# Mutating a minibinder against V-type proton ATPase subunit E 2-like

Target, V-type proton ATPase subunit E 2-like: MGPQQRSAIEKVLGVYQGLLDKLVLQGLLRLLEPVVIIRCRPQDLLLVEAAVLKAIPEYMAVSHKCVEVQVDQEVHLSMNAAGGVEVYSGNQRIKVSNTLESRLDLLAQQKMPEIRKALFGANANRKFFI

Starting binder: HEEKEFGNLSEEDVEIGIGVLIAKLSGGDPSVLDHFSRDEIEMLKEIVENAVKYLREKAERSGSEIDYRLLRLFERIYEIIKERLQ

Predicted complex (target, then binder):
Amino acid sequence: MGPQQRSAIEKVLGVYQGLLDKLVLQGLLRLLEPVVIIRCRPQDLLLVEAAVLKAIPEYMAVSHKCVEVQVDQEVHLSMNAAGGVEVYSGNQRIKVSNTLESRLDLLAQQKMPEIRKALFGANANRKFFI
Amino acid sequence: HEEKEFGNLSEEDVEIGIGVLIAKLSGGDPSVLDHFSRDEIEMLKEIVENAVKYLREKAERSGSEIDYRLLRLFERIYEIIKERLQ
């Protein structure tokens, strides 16, 4: 395994958790409720729980408010969904949806060369064009 | 400075793009691979295969439920990529 492949692996492994961390915190800051329920795909549960633990102290530092957050263990987004989180007030009357369906299309149109470089590095210039 | 990022590459936007790629593939949707050439999909397959090997060793060593969940997520991604290349 070459250095460029190892760097791509490390980036891929860290980036997904980082994305979930951002979506959780963003959802909490948009909702600004004292009690919050978060829903995510079944495969994301443990990662979102880790994101919640990171988000709570940052939320308190930025908003100067306490928050109680529960990740819903029974009601999930579909396992086939594009991912992200839904963030509900404790009475579930208010929702913030931080789902991912549209964002890749925009990024693909504008950022795919950069995404290729981040994933493949110098190897992206290694073409079979002979 | 944020205006500069609008006109230039943002590392955050690239990281979001990679994360969305992972999310869509782990949900079973292979259509995101349509943005890549076959050679790039082969390279991605190799990256994911090695990530699975790394995660398996890490999860077995740590016993961490998070590590096992990441392993299962990347195993699903690997299967989707293999199916696309058939």

All structures and binding outcomes described here are computed predictions, not measurements.

## p.Ile18Lys and p.Asp39His

The first candidate changes Ile18, in binder helix 1, which rests against target Val15 and Leu119, and Asp39, in helix 3, which has no consistent target contact. Predicted affinity falls sharply relative to the starting binder, which remains the current lead. No reliable bound arrangement emerges. Placing a charge in a hydrophobic patch at position 18 is the likelier cause, although the mutations are not tested separately.

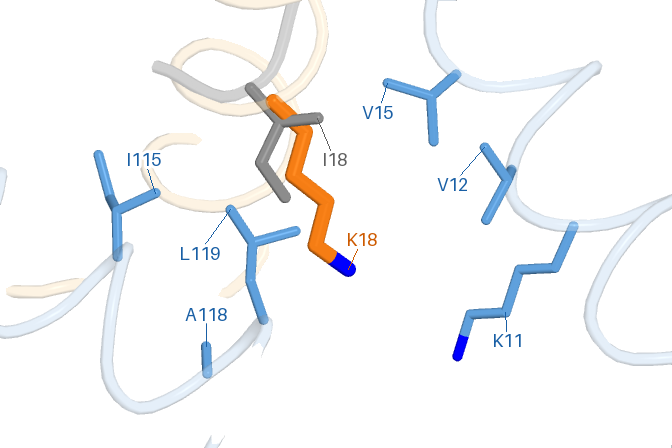
Binder mutation p.Ile18Lys near target Val15, Ile115 and Leu119, with the old side chain gray, the new one orange and target residues blue. In every panel, a dashed line is a polar contact in that particular model; some don't hold up in repeat predictions, and the text doesn't count them.

## p.Glu12Gln and p.Glu40Arg

Binder Glu12, in helix 1, only grazes target Lys22, while Glu40, in helix 3, forms a salt bridge with target Arg116 and lies against Phe120. The pair is predicted to be strongly deleterious and is discarded. The model cannot place this binder with confidence. An arginine facing target Arg116 could turn attraction into repulsion, though the charge removed at position 12 may also matter.

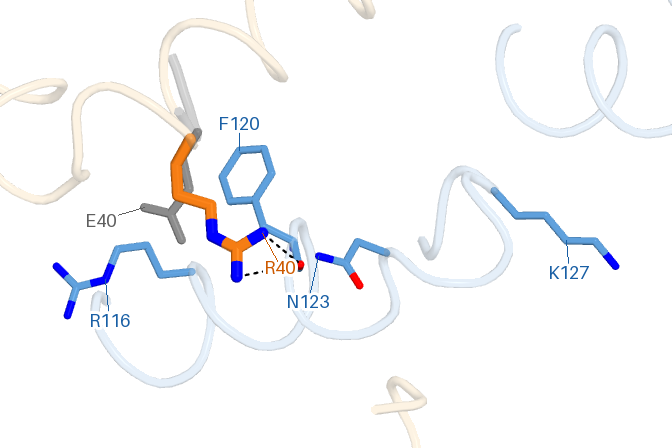
Binder mutation p.Glu40Arg with target Arg116 and Phe120.

## p.Leu73Val

Leu73, in binder helix 4, sits against the ring of target Tyr16. With valine here, predicted affinity decreases, and the current lead stands. Val73 scarcely reaches the ring, and several contacts shift elsewhere. Valine is just as nonpolar in character but one carbon shorter, which suggests that this position needs reach.

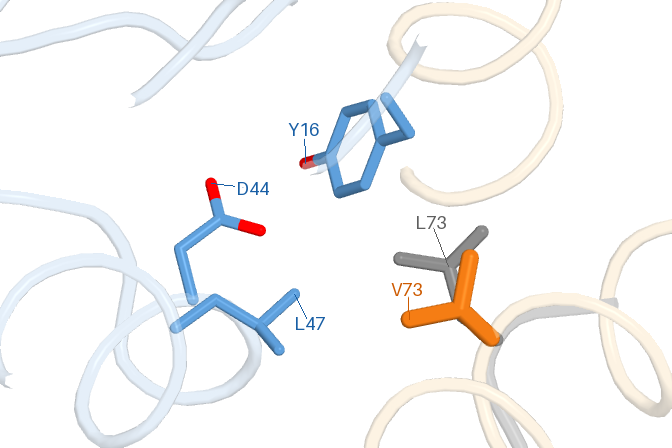
Binder mutation p.Leu73Val with target Tyr16, Asp44 and Leu47.

## p.Glu40Leu and p.Leu70Met

This candidate replaces binder Glu40, the partner of target Arg116 and Phe120, along with Leu70, which contacts target Leu47 from helix 4. Predicted affinity drops steeply, so neither mutation is kept. The binding mode becomes uncertain. Leucine cannot form a salt bridge, and both candidates lacking Glu40 fare badly. That points to a need for the acid, but each carries a second mutation that could be responsible.

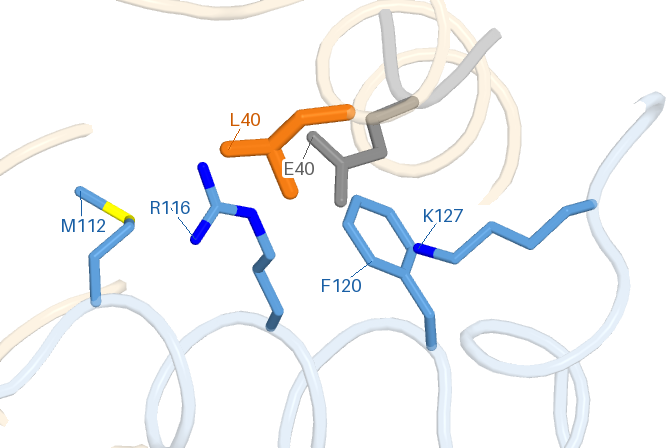
Binder mutation p.Glu40Leu, overlaid on the earlier design's pose, with target Arg116 and Phe120.

## p.Gly27Thr

Gly27, in binder helix 1, brushes target Arg41, Gln43 and the loop from Met79 to Ala81. Threonine is predicted to be deleterious and is not retained. It gains a contact with target Ala82, but binder Ile22 leaves target Tyr16, and binder Ala23 loses its backbone hydrogen bond to target Arg41. The added side chain may nudge the helix out of position.

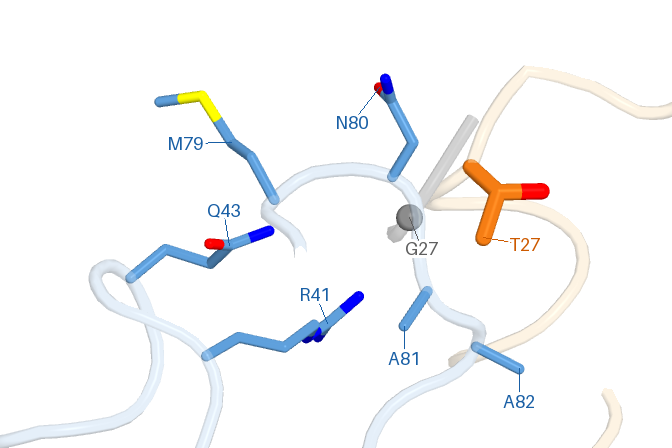
Binder mutation p.Gly27Thr with target Arg41, Gln43 and Met79 through Ala82.

## p.Tyr54Gln

Tyr54, in binder helix 3, leans on target Leu13. When glutamine takes its place, predicted affinity rises, and this candidate becomes the current lead.

Gln54 still touches target Leu13, and binder Ala51 now does too. Perhaps the slimmer side chain lets the helices settle closer. A salt bridge also forms between binder Lys24 and target Asp105, but it appears with p.Leu73Val and p.Gly27Thr as well, so it is unlikely to explain the gain alone.

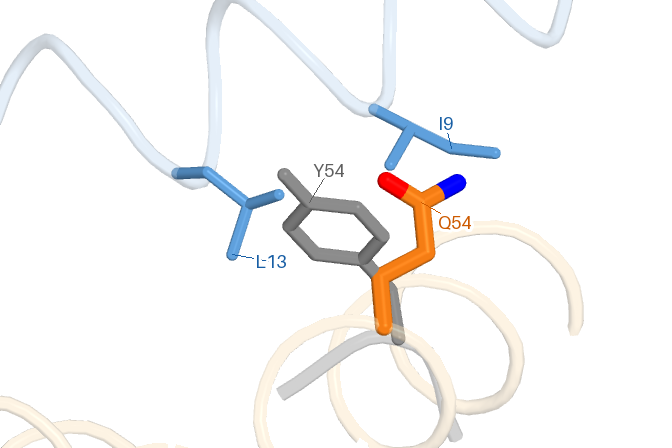
Binder mutation p.Tyr54Gln with target Ile9 and Leu13.

## p.Lys24Glu

In the current lead, Lys24 of binder helix 1 pairs with target Asp105. Reversing its charge brings a large decrease in predicted affinity, and the mutation is dropped. Glu24 puts one carboxylate close to another, so repulsion is the probable cause. Farther away, binder Asp13 loses touch with target Leu107 and Lys111.

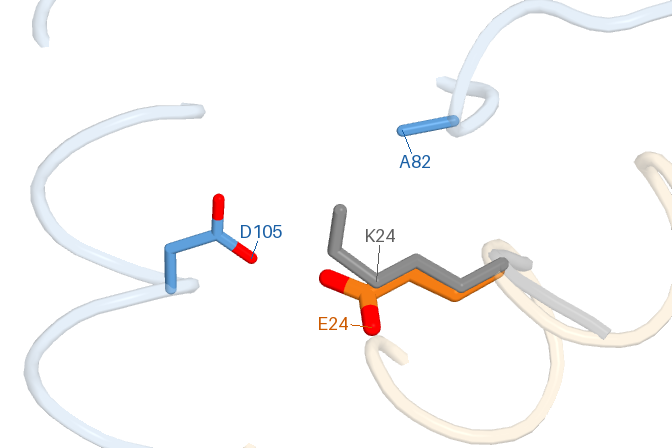
Binder mutation p.Lys24Glu with target Ala82 and Asp105.

## p.Met43Arg

From binder helix 3, Met43 contacts target Phe120 and Ala124. Predicted affinity falls with arginine, leaving the current lead unchanged. Arg43 keeps the contact with Phe120 but not Ala124, and binder Ile16 separates from target Leu107. A long, positively charged side chain may suit this nonpolar spot poorly, though the contacts give no firm explanation.

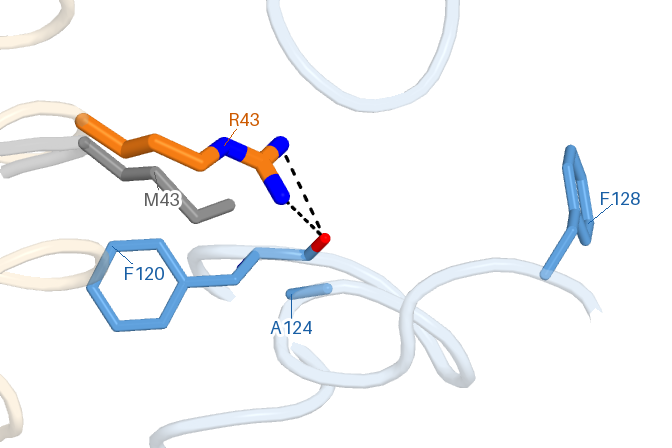
Binder mutation p.Met43Arg with target Phe120, Ala124 and Phe128.

## p.Val14Leu and p.Ile22Phe

Two residues of binder helix 1 grow larger: Val14, which meets target Glu114 and Ile115, and Ile22, which meets target Val12 and Tyr16. Together the mutations are predicted to be highly deleterious, and both are set aside. No dependable complex is modelled. Since both positions stay hydrophobic, crowding is a reasonable inference, but it could arise at either one.

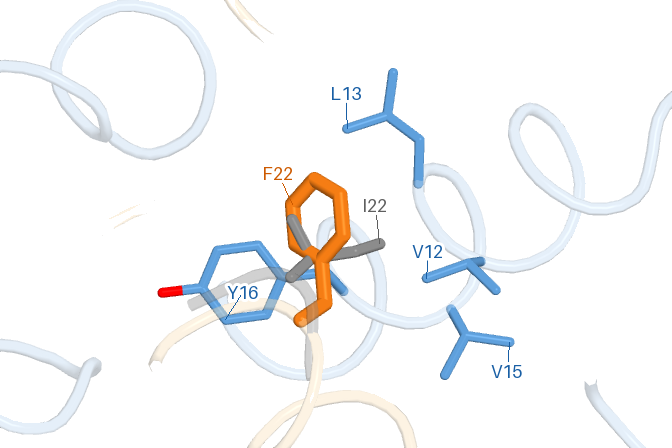
Binder mutation p.Ile22Phe with target Val12, Leu13, Val15 and Tyr16.

## p.Arg69Ala

Arg69, in binder helix 4, lies against target Gln43. Trimming it to alanine increases predicted affinity, making this candidate the current lead, with p.Tyr54Gln carried along. Ala69 contacts target Leu46 instead. A methyl group plausibly suits that hydrophobic neighbor, and alanine favors helices while sparing the cost of immobilizing a long, flexible side chain.

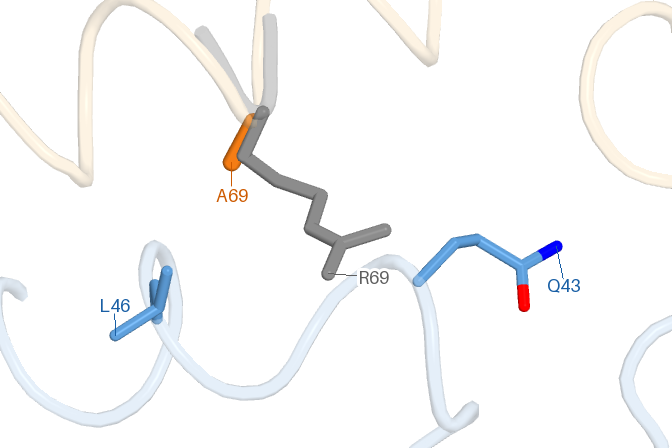
Binder mutation p.Arg69Ala with target Gln43 and Leu46.

## p.Glu15Asp and p.Lys24Ala

Both mutations shorten side chains in binder helix 1, where Glu15 touches target Val15 and Lys24 forms its salt bridge with target Asp105. The combination is predicted to be beneficial, and both join the current lead.

Asp15 stays against target Val15 and adds a salt bridge to target Lys11, while Ala24 nestles against target Leu104. Either could supply the gain. The bridge to Asp105 is dispensable here, which supports repulsion as the main problem with p.Lys24Glu.

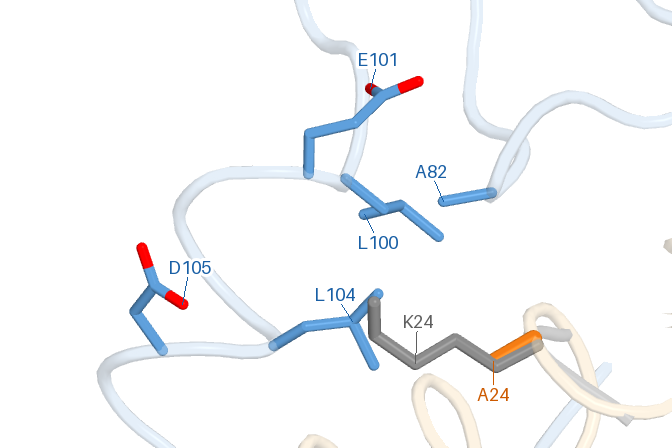
Binder mutation p.Lys24Ala with target Ala82, Leu104 and Asp105.

## p.Phe74Trp

Phe74, in binder helix 4, rests on target Val12. Predicted affinity decreases markedly with tryptophan, so phenylalanine stays. Trp74 still reaches Val12, but binder Ile22 and Ile47 no longer do, and binder Gln54 parts from target Leu13. The larger ring system seems to act as a wedge, holding its neighbors off the target helix.

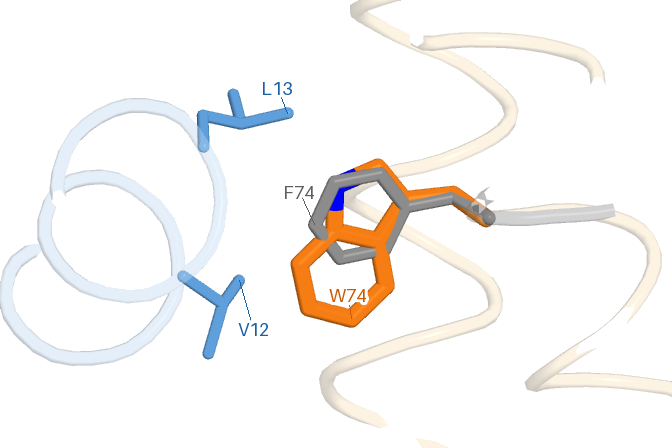
Binder mutation p.Phe74Trp with target Val12 and Leu13.

## p.His35Tyr and p.Met43Asn

His35, in binder helix 2, contacts target Ala108 and Met112 and makes a backbone hydrogen bond to Arg116; binder Met43 lies on target Phe120. This pair is predicted to be neutral, and the current lead is kept. The new residues preserve all of these interactions. Unless opposing effects cancel, both positions have some latitude, and the earlier trouble with binder Arg43 may reflect charge or size more than polarity.

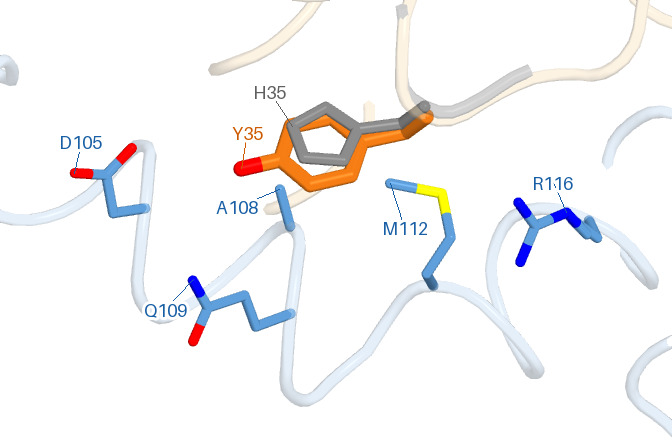
Binder mutation p.His35Tyr with target Ala108, Met112 and Arg116.

## p.Leu44Val

Leu44, in binder helix 3, also presses on target Phe120. On substitution with valine, predicted affinity falls substantially, and the candidate is rejected. Val44 retains that contact, while binder Ile18 loses target Ile115. So small a change in contacts hardly explains the size of the effect. Valine's shorter reach and weaker helix preference may disturb the binder's own packing.

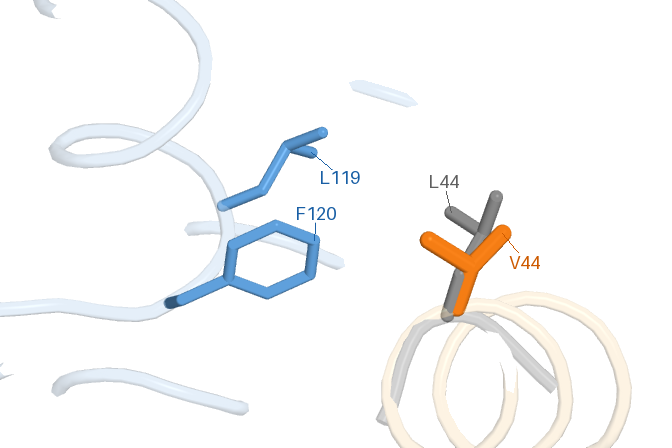
Binder mutation p.Leu44Val with target Leu119 and Phe120.

## p.Ala23Ile

Ala23, in binder helix 1, tucks against target Tyr16, and its backbone hydrogen bonds to target Arg41. Isoleucine is predicted to be severely deleterious and is not adopted. The model finds no convincing placement for the binder. The backbone approaches the target so closely here that there is probably no room for a bulky, branched side chain.

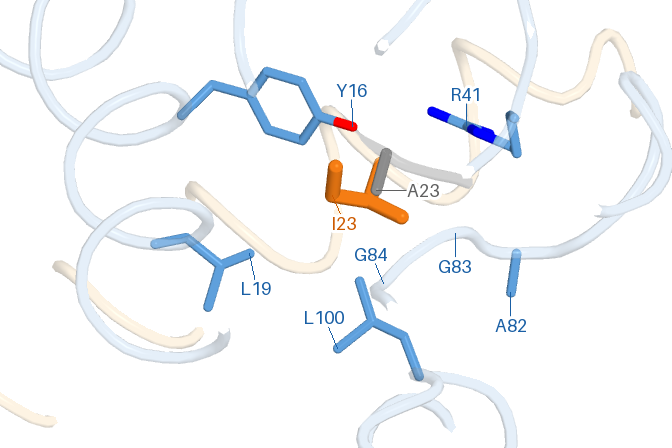
Binder mutation p.Ala23Ile, overlaid on the earlier design's pose, with target Tyr16, Leu19, Arg41 and Leu100.

## p.Ala24Pro

Binder Ala24 touches target Leu104 from within helix 1. Proline causes a large fall in predicted affinity, so the current lead keeps alanine. Pro24 contacts both Leu104 and Ala82 of the target, yet binder Ile22 loses target Tyr16 and binder Asp13 loses target Lys111. Lacking a backbone amide hydrogen, proline likely distorts the helix that presents these residues.

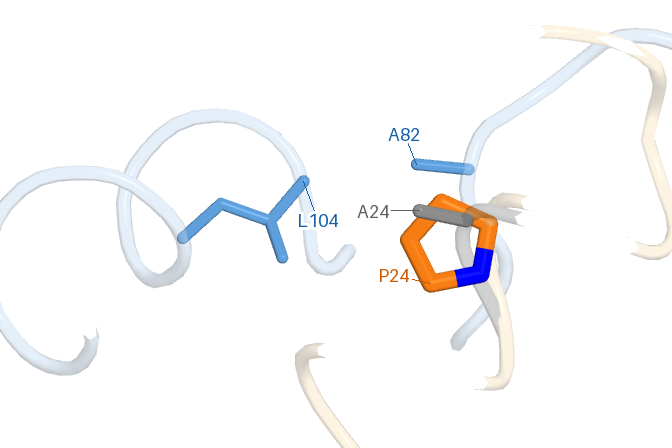
Binder mutation p.Ala24Pro with target Ala82 and Leu104.

## p.Ala23Gly and p.Phe74Met

This candidate shrinks binder Ala23, which engages target Tyr16 and Arg41, and binder Phe74, which covers target Val12. Predicted affinity is essentially unchanged, and the current lead stands.

Gly23 gives up Tyr16 but keeps the backbone bond to Arg41, and Met74 still meets Val12. Binder Ser26 loses a backbone hydrogen bond to target Gln43. Although the two effects cannot be separated, both positions appear to accept less bulk more readily than more.

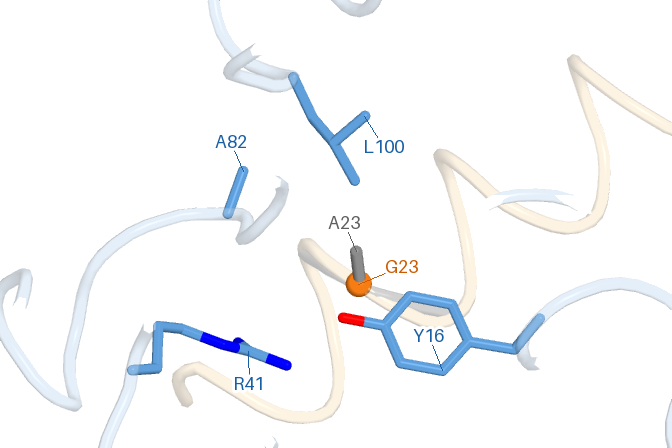
Binder mutation p.Ala23Gly with target Tyr16, Arg41, Ala82 and Leu100.

## The resulting design

The best design carries p.Glu15Asp, p.Lys24Ala, p.Tyr54Gln and p.Arg69Ala. Its predicted affinity is far higher than that of the starting binder, and its interface is modelled with confidence.

Final binder: HEEKEFGNLSEEDVDIGIGVLIAALSGGDPSVLDHFSRDEIEMLKEIVENAVKQLREKAERSGSEIDYALLRLFERIYEIIKERLQ

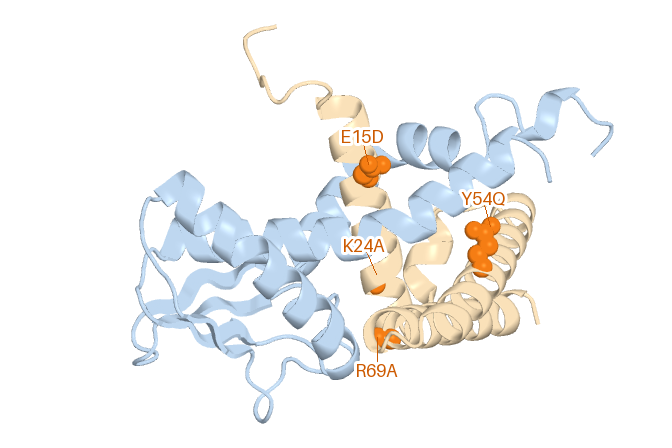
The whole final complex, with the target pale blue, the binder pale orange and side chains that differ from the start shown as orange spheres.

## What the predictions favor against this target

The predictions favor a closely fitted hydrophobic surface. Binder Ile18, Ile22, Ile47, Leu73 and Phe74 cover target Val12, Val15 and Tyr16, while binder Val20 and Ala24 meet target Leu104. Binder Phe36, Met43, Leu44 and Ile47 gather around target Phe120. Size matters in both directions: leucine is preferred to valine at binder positions 44 and 73, but tryptophan appears too large at 74.

Small residues are favored at binder positions 23 and 27, near target Arg41, and alanine suits 69 and probably 24. Glutamine outperforms tyrosine at 54. Among charged groups, the best design pairs binder Glu40 with target Arg116, binder Glu11 and Asp15 with target Lys11, and binder Glu12 with target Lys22, although no candidate isolates these bridges.

The predictions argue against an acid or proline at binder position 24, arginine at 43, and added bulk at 23 or 27. Paired mutations also suggest, less firmly, avoiding a charge at 18, loss of the acid at 40, and enlargement of 14 and 22 together.